The target is an HTH merR-type domain-containing protein from Legionella.

Target sequence: MSDKKTGTMECEQLFSLSLQEISHSFGVTRETIIEIVQEGIVTVSRNESNEWLFDDEALRRIRTVIRLNQDLGVNLAGAGLVLDLLAEIDQLRGLLYSQKL

Starting nanobody, numbered sequentially along the chain: QVQLVESGGGLVQPGGSLRLSCAASGFSAEGYLVLKMGWFRQAPGQGLEAVAAISTSTGETYYADSVKGRFTISRDNSKNTLYLQMNSLRAEDTAVYYCAALALPPGPYDRVEKYWGQGTLVTVSS

A model of the two together, with the target as the first chain:
Amino acid sequence: MSDKKTGTMECEQLFSLSLQEISHSFGVTRETIIEIVQEGIVTVSRNESNEWLFDDEALRRIRTVIRLNQDLGVNLAGAGLVLDLLAEIDQLRGLLYSQKL
Amino acid sequence: QVQLVESGGGLVQPGGSLRLSCAASGFSAEGYLVLKMGWFRQAPGQGLEAVAAISTSTGETYYADSVKGRFTISRDNSKNTLYLQMNSLRAEDTAVYYCAALALPPGPYDRVEKYWGQGTLVTVSS
């Protein structure tokens, strides 16, 4: 079950985190998370009160950005580029495994 | 090995109460960061419905409109146990209740993962 699709909208809402929850869980300021969203690094949805909700893909990308920043000193723009390059590497690896075998 | 195990289900009359428990094991020892825990339910022939959730970082709670005021979610951090106190039960609350957790496995670039228990049956019937 751990990797099944996110399910219905109700299930996605339960497993989405608010800005405050991410700030607390990842130990970063709300301002840092806002910058990550403003840089276009993650896609967010909104609840009826117009508050941001972050799904599991957004959380994964935010965690990676925070680690790049904290562990390697990469600024947010650089972290975004790293994420894009990692995605491209994954795509290329998929093509390699499908070598028309 | 991470695991969620529910207990406390059973047969109860309308207007009655039950308390569900969910023991979470292995998460801390294996280096997981648990972000949120909650309860889902599935009535026969129905889709999965979110019931309640609690943030492990802020303690903030969330409830489906159908259970607000009747159900209370709580967590005992010292025992790694999630609870759902269900009061004023109605026939429409009859379902298999599942405990779930949203967690980050250890390691870089890991996906946030969802973990599910086996479910516990709650039947509300005269």
């Amino acid at each position: 079950m751990s990797d099944k699709k996110t399910g219905t909208m109700e299930c996605e809402q339960l497993f989405s985190l608010s800005l405050q929850e991410i700030s607390h869980s990842f130990g970063v300021t709300r301002e840092t998370i806002i910058e990550i969203v403003q840089e276009g690094i993650v896609t967010v949805s909104r609840n009826e009160s117009n508050e941001w909700l972050f799904d599991d893909e957004a959380l994964r990308r935010i965690r990676t950005v925070i680690r790049l920043n904290q562990d390697l000193g990469v600024n947010l723009a650089g972290a975004g580029l790293v994420l894009d390059l990692l995605a491209e590497i994954d795509q290329l690896r998929g093509l390699l495994y499908s070598q028309k075998l | 090995q991470v695991q969620l195990v529910e207990s406390g289900g059973g047969l109860v009359q309308p207007g009655g109460s039950l308390r569900l428990s969910c023991a979470a094991s292995g998460f801390s020892a294996e280096g997981y960061l648990v972000l949120k825990m909650g309860w889902f339910r599935q009535a026969p022939g129905q889709g999965l419905e979110a019931v309640a959730a609690i943030s492990t970082s802020t303690g903030e709670t969330y409830y489906a409109d159908s259970v607000k005021g009747r159900f209370t979610i709580s967590r005992d951090n010292s025992k790694n146990t999630l609870y759902l106190q269900m009061n004023s039960l109605r026939a429409e609350d009859t379902a298999v209740y599942y405990c779930a957790a949203l967690a980050l496995p250890p390691g870089p670039y890991d996906r946030v993962e969802k973990y599910w228990g086996q479910g516990t049956l709650v039947t509300v019937s005269s």

All structures and outcomes here are computed predictions, not measurements, and real binding may differ.

## Variant 1: D110Y

Q: What happens to binding when the starting nanobody, our current lead, carries D110Y in CDR3?

A: Binding is predicted to deteriorate. The binder's D110 only grazes the target's R60 and R63, yet with tyrosine the model finds no reliable pose. A negative charge near these arginines may help even without close contact.

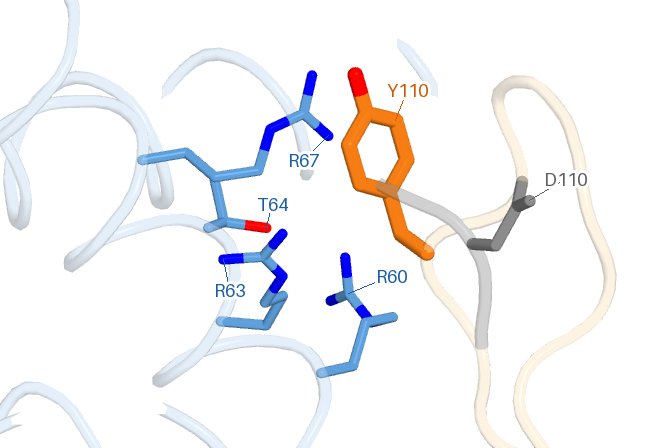
D110Y beside target R60, R63, T64 and R67, with the old side chain gray, the new one orange and target residues blue. Dashes in these pictures mark polar contacts in a single prediction; the discussion ignores those that don't recur across predictions.

## Variant 2: S55Y and A100W

Q: Are S55Y in CDR2 and A100W in CDR3 expected to increase affinity?

A: No; a decrease is expected. The binder's S55 hydrogen-bonds to target E21, and its A100 rests against target F15. With both enlarged, the binder has no convincing placement. Crowding is plausible, though either change could be responsible.

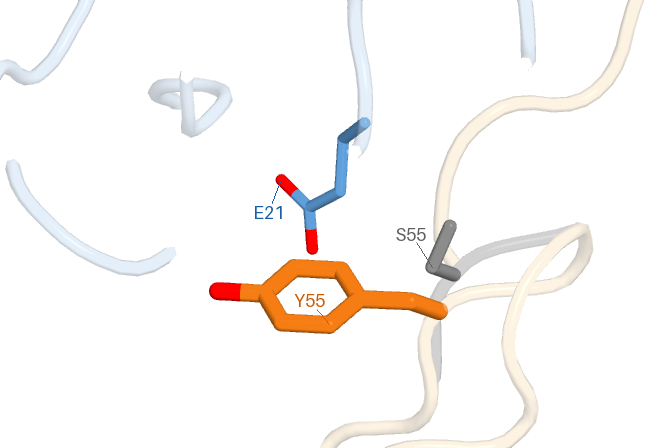
S55Y beside target E21.

## Variant 3: K36I

Q: Is the K36I variant, changed in CDR1, a stronger binder than the current lead?

A: No, it is predicted to be weaker. K36 hydrogen-bonds to the target's backbone at L14 and S16, touches L17 and forms a salt bridge with E21. Isoleucine can supply none of these polar interactions, which may explain why the pose becomes uncertain.

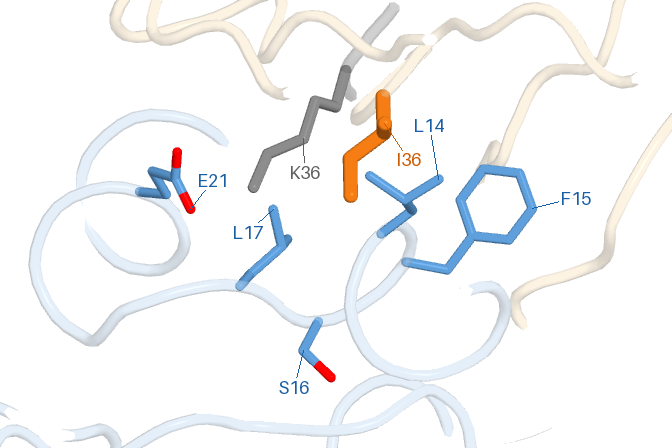
K36I with target L14, F15, S16, L17 and E21.

## Variant 4: L104R and Y109D

Q: Is the CDR3 pair L104R and Y109D an upgrade?

A: No, a predicted downgrade. The binder's L104 lies against target F26, while its Y109 has no consistent partner. The variant yields no dependable pose. Arginine may be unwelcome so near target R63, but the two changes cannot be separated.

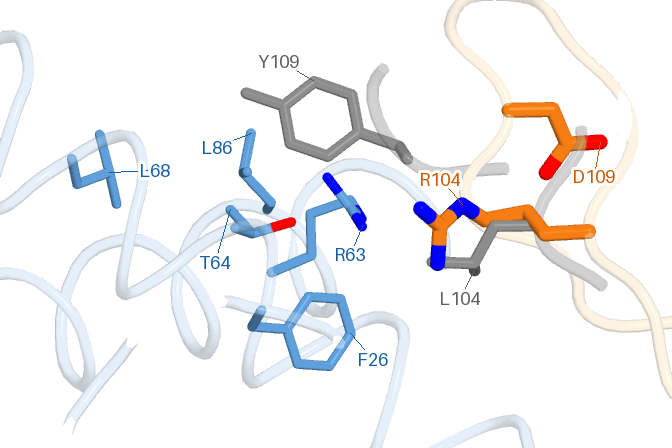
L104R and Y109D with target F26, R63, T64, L68 and L86.

## Variant 5: S55N and L104D

Q: Would the variant with S55N and L104D be preferred over the current lead?

A: No; neither is predicted to bind better. N55 still touches target E21 but loses serine's hydrogen bond. D104 trades target F26 for salt bridges with R63 and R67. The pose shifts, and binder E113 pairs with target R60, while two contacts elsewhere disappear. Gains and losses appear to cancel, and the starting design remains the lead.

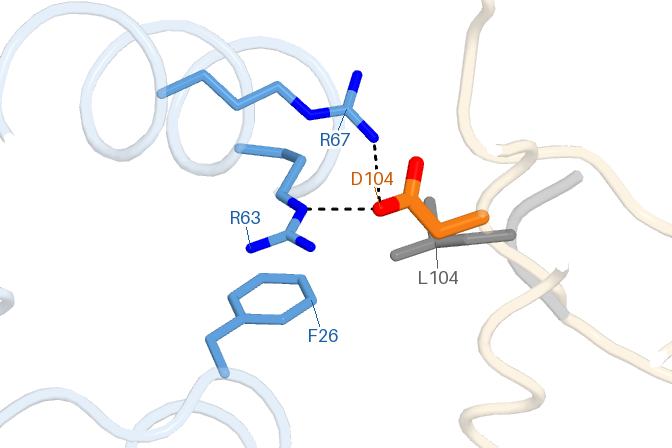
L104D with target F26, R63 and R67.

## Variant 6: K114R

Q: What happens to binding when the binder carries K114R in CDR3?

A: Predicted binding improves greatly, and this variant becomes the current lead. Like lysine, arginine lies against target F15 and forms a salt bridge with D56. Elsewhere, binder A50 gains target C11, while binder F40 and W116 lose target L14 and F15, respectively. Arginine's broad, flat charged group may suit an aromatic ring beside a carboxylate, but the contacts do not explain so large a gain.

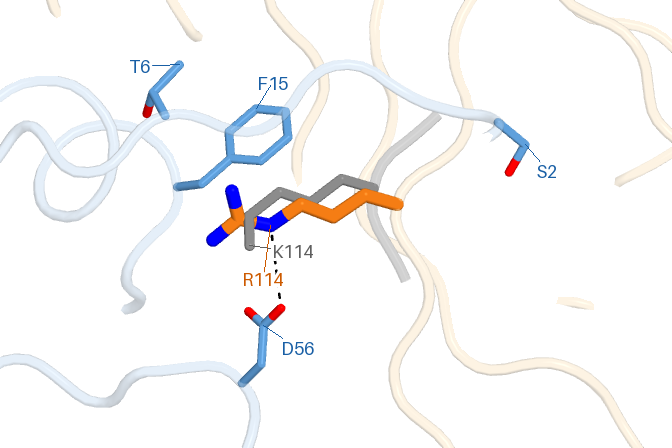
K114R with target S2, T6, F15 and D56.

## Variant 7: E60S and D110Y

Q: Is E60S in CDR2, together with D110Y, expected to increase affinity?

A: No; a large decrease is expected. E60S removes a negative charge close to target E21. In the current lead, D110 is closely engaged, forming salt bridges with target R63 and R67 and a hydrogen bond to T64. Tyrosine touches T64 and R67 but makes none of those bonds, a likely cost that this pair alone cannot isolate.

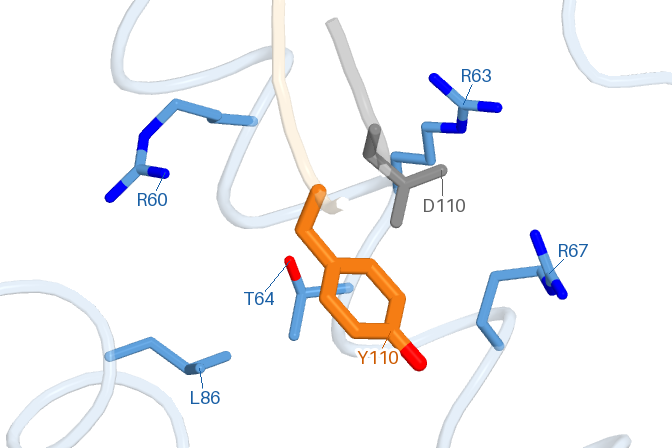
D110Y with target R60, R63, T64, R67 and L86.

## Variant 8: D110Y

Q: Does D110Y alone, now on the R114 background, make a stronger binder than the current lead?

A: No, a far weaker one in the prediction. Y110 keeps only a contact with target R67, and new contacts from binder A53 and S57 do not compensate. This change is thus damaging on its own, probably because the target's arginine-rich helix favors a compact, acidic partner.

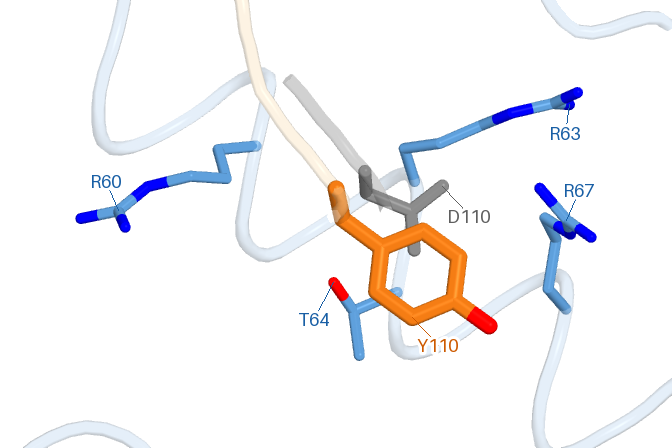
D110Y with target R60, R63, T64 and R67.

## Variant 9: S55A and D110Y

Q: Is S55A combined with D110Y an upgrade?

A: No, it is modelled as a downgrade. Alanine stays against target E21 but has no hydroxyl to bond with it, and Y110 merely brushes target R60. The pose shifts, bringing binder K36 against target L14 and binder W116 against target F15. Why the decline is smaller than with D110Y alone is unclear.

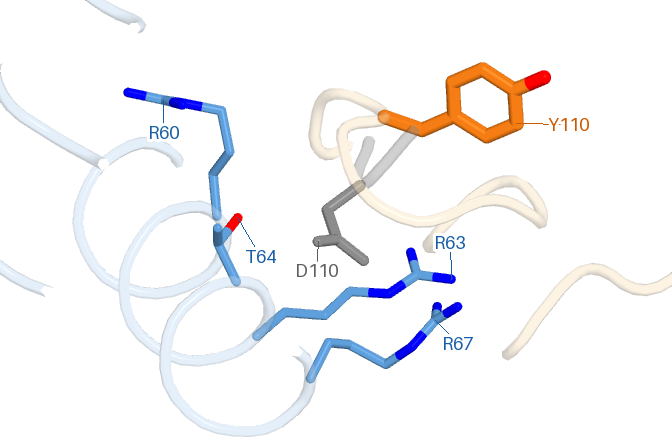
D110Y near target R60, R63, T64 and R67.

## Variant 10: E60S

Q: Would the E60S variant be preferred for engaging the target?

A: No; it and the current lead are expected to bind about equally. Serine removes the like charge near target E21 and hardly reaches that residue. Binder Y62 gains contact with E21, but binder S55 loses its hydrogen bond there. Any relief of repulsion may be offset, and the change is not kept.

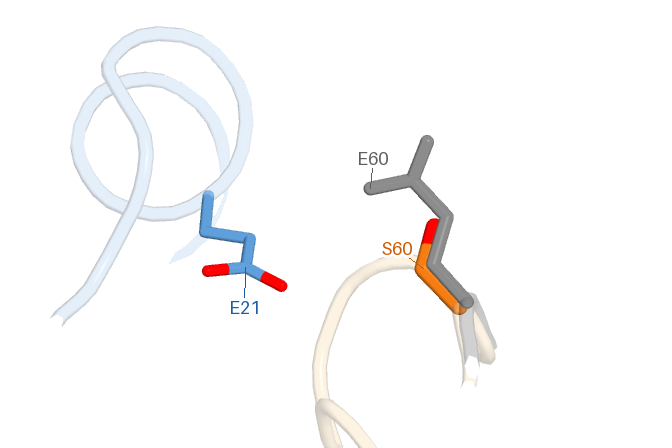
E60S beside target E21.

## Variant 11: L33Y

Q: What happens to binding when CDR1 carries L33Y?

A: Binding is predicted to deteriorate sharply. Leucine only skims target S25, whereas tyrosine settles against it. Over in CDR3, however, D110 loses its packing against target R63 and T64 and its hydrogen bond to T64. The local gain seems to cost more valuable contacts elsewhere.

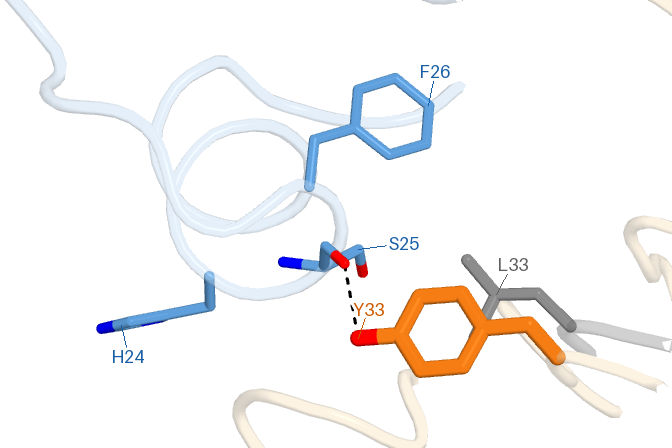
L33Y with target H24, S25 and F26.

## Variant 12: K36W

Q: Is K36W expected to increase affinity for the target?

A: No; a large decrease is expected. In the current lead, K36 touches target F15 and retains its bonds to E21 and the L14 and S16 backbone. With tryptophan, no trustworthy pose emerges. Together with K36I, this suggests that hydrophobic bulk cannot replace lysine's charged, hydrogen-bonding tip.

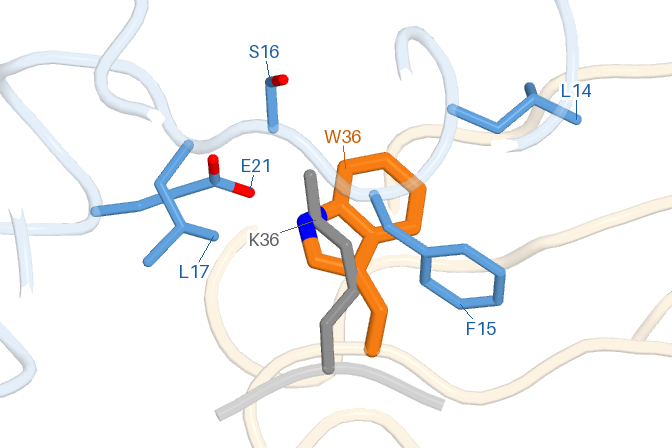
K36W with target L14, F15, S16, L17 and E21.

## Variant 13: L102H

Q: Is the L102H variant, changed in CDR3, a stronger binder than the current lead?

A: No, it is computed to be much weaker. Histidine keeps leucine's contact with target F15 and adds hydrogen bonds to that residue's backbone and to target D56. Binder P105 and Y109 also gain contacts, but D110 loses the same ones as with L33Y. Disturbing D110, or burying a polar ring, may outweigh the new bonds.

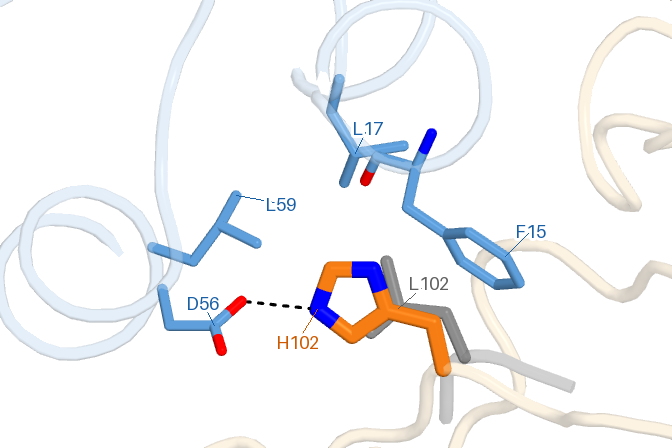
L102H with target F15, L17, D56 and L59.

## Variant 14: L104W and R114W

Q: Is the combination of L104W and R114W an upgrade?

A: No, a large predicted downgrade. L104 fits against target F26 and R63, and R114 engages target F15 and D56. With two tryptophans, the binder cannot be placed reliably. The salt bridge to D56 becomes impossible and either ring could crowd the interface, so the cause remains open.

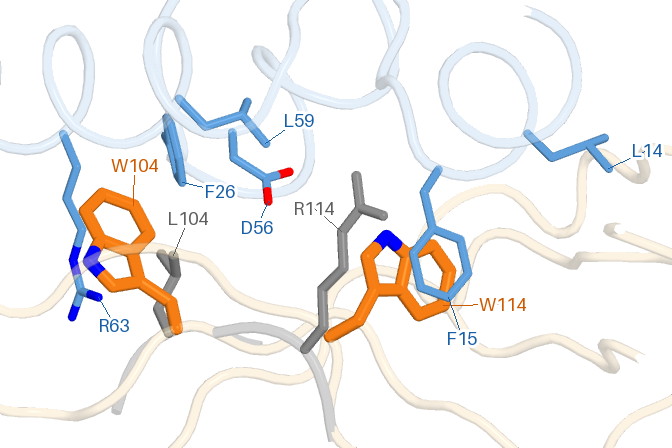
R114W and L104W, overlaid on the earlier design's pose, with target L14, F15, F26, D56, L59 and R63.

## Variant 15: L33D

Q: Would the L33D variant be preferred over the current lead?

A: No, the lead is predicted to bind better. Aspartate, like leucine, scarcely meets target S25. Binder K36 gains target L17, but binder D110 loses packing against target T64 and R67. Both replacements of L33 loosen D110, suggesting that this position matters indirectly.

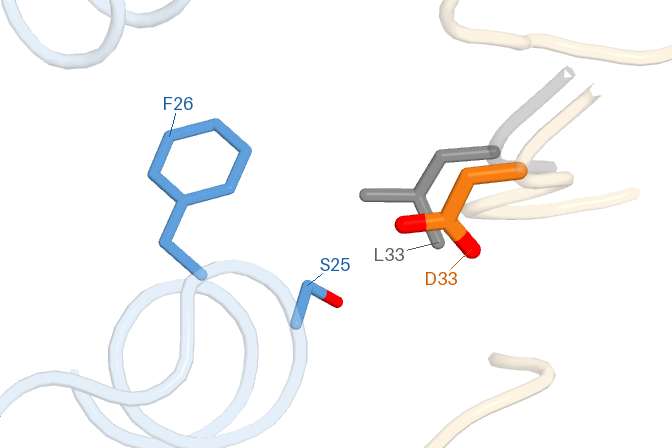
L33D with target S25 and F26.

## Variant 16: T58I and L104I

Q: What happens to binding with T58I in CDR2 and L104I in CDR3?

A: Binding is predicted to improve, and both changes join the current lead. T58 touches only target E21, whereas I58 spans Q20, E21 and H24. I104 keeps leucine's contacts with target F26 and R63, and binder A53 gains target L14. Broader nonpolar packing at position 58 is a plausible reason, although neither change is tested alone.

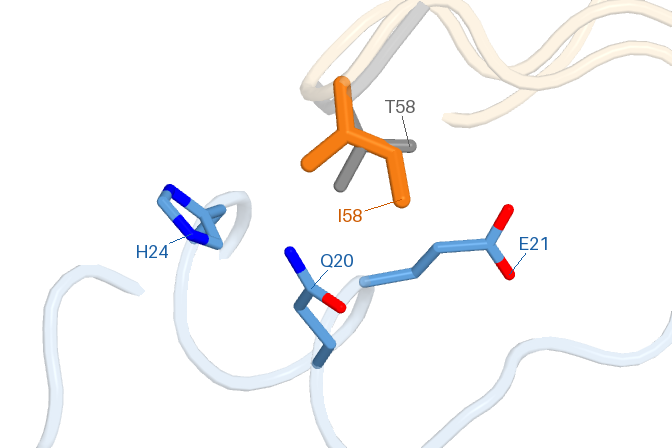
T58I with target Q20, E21 and H24.

## What the predictions favor

The best design carries T58I, L104I and K114R. It is predicted to bind far better than the start, with moderate confidence in its modelled interface.

Final sequence: QVQLVESGGGLVQPGGSLRLSCAASGFSAEGYLVLKMGWFRQAPGQGLEAVAAISTSIGETYYADSVKGRFTISRDNSKNTLYLQMNSLRAEDTAVYYCAALAIPPGPYDRVERYWGQGTLVTVSS

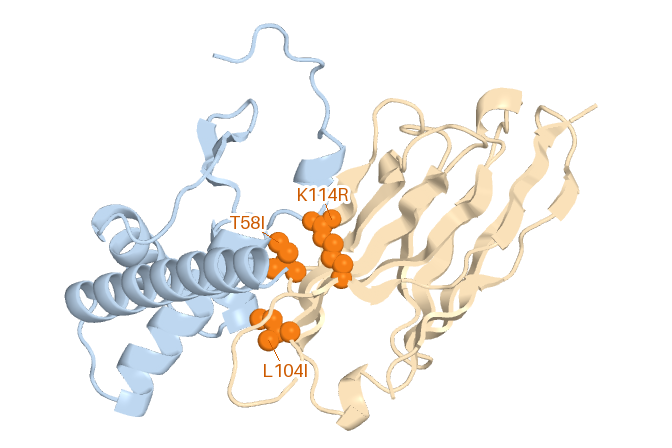
The final complex, with the target pale blue, the binder pale orange and the changed side chains as orange spheres.

The predictions favor a nonpolar surface over the target's C11, L14 and F15, supplied by binder F40, A50, A53, A100 and L102. Around it they favor matched charges: lysine at binder position 36 for target E21 and the nearby backbone, aspartate at 110 for target R63, T64 and R67, and arginine at 114, the one gain traced to a single change, for target F15 and D56.

Binder S55 and Y62 offer hydroxyls to target E21, while isoleucines at 58 and 104, favored as a pair, cover the target's surface around H24 and F26. Leucine is preferred to the alternatives tried at binder positions 33 and 102.

The predictions discourage hydrophobic replacements of K36, tyrosine at 110, and paired bulky aromatics at 55 and 100 or at 104 and 114. They also disfavor new local contacts that come at the expense of D110's hold on the target's arginine-rich helix.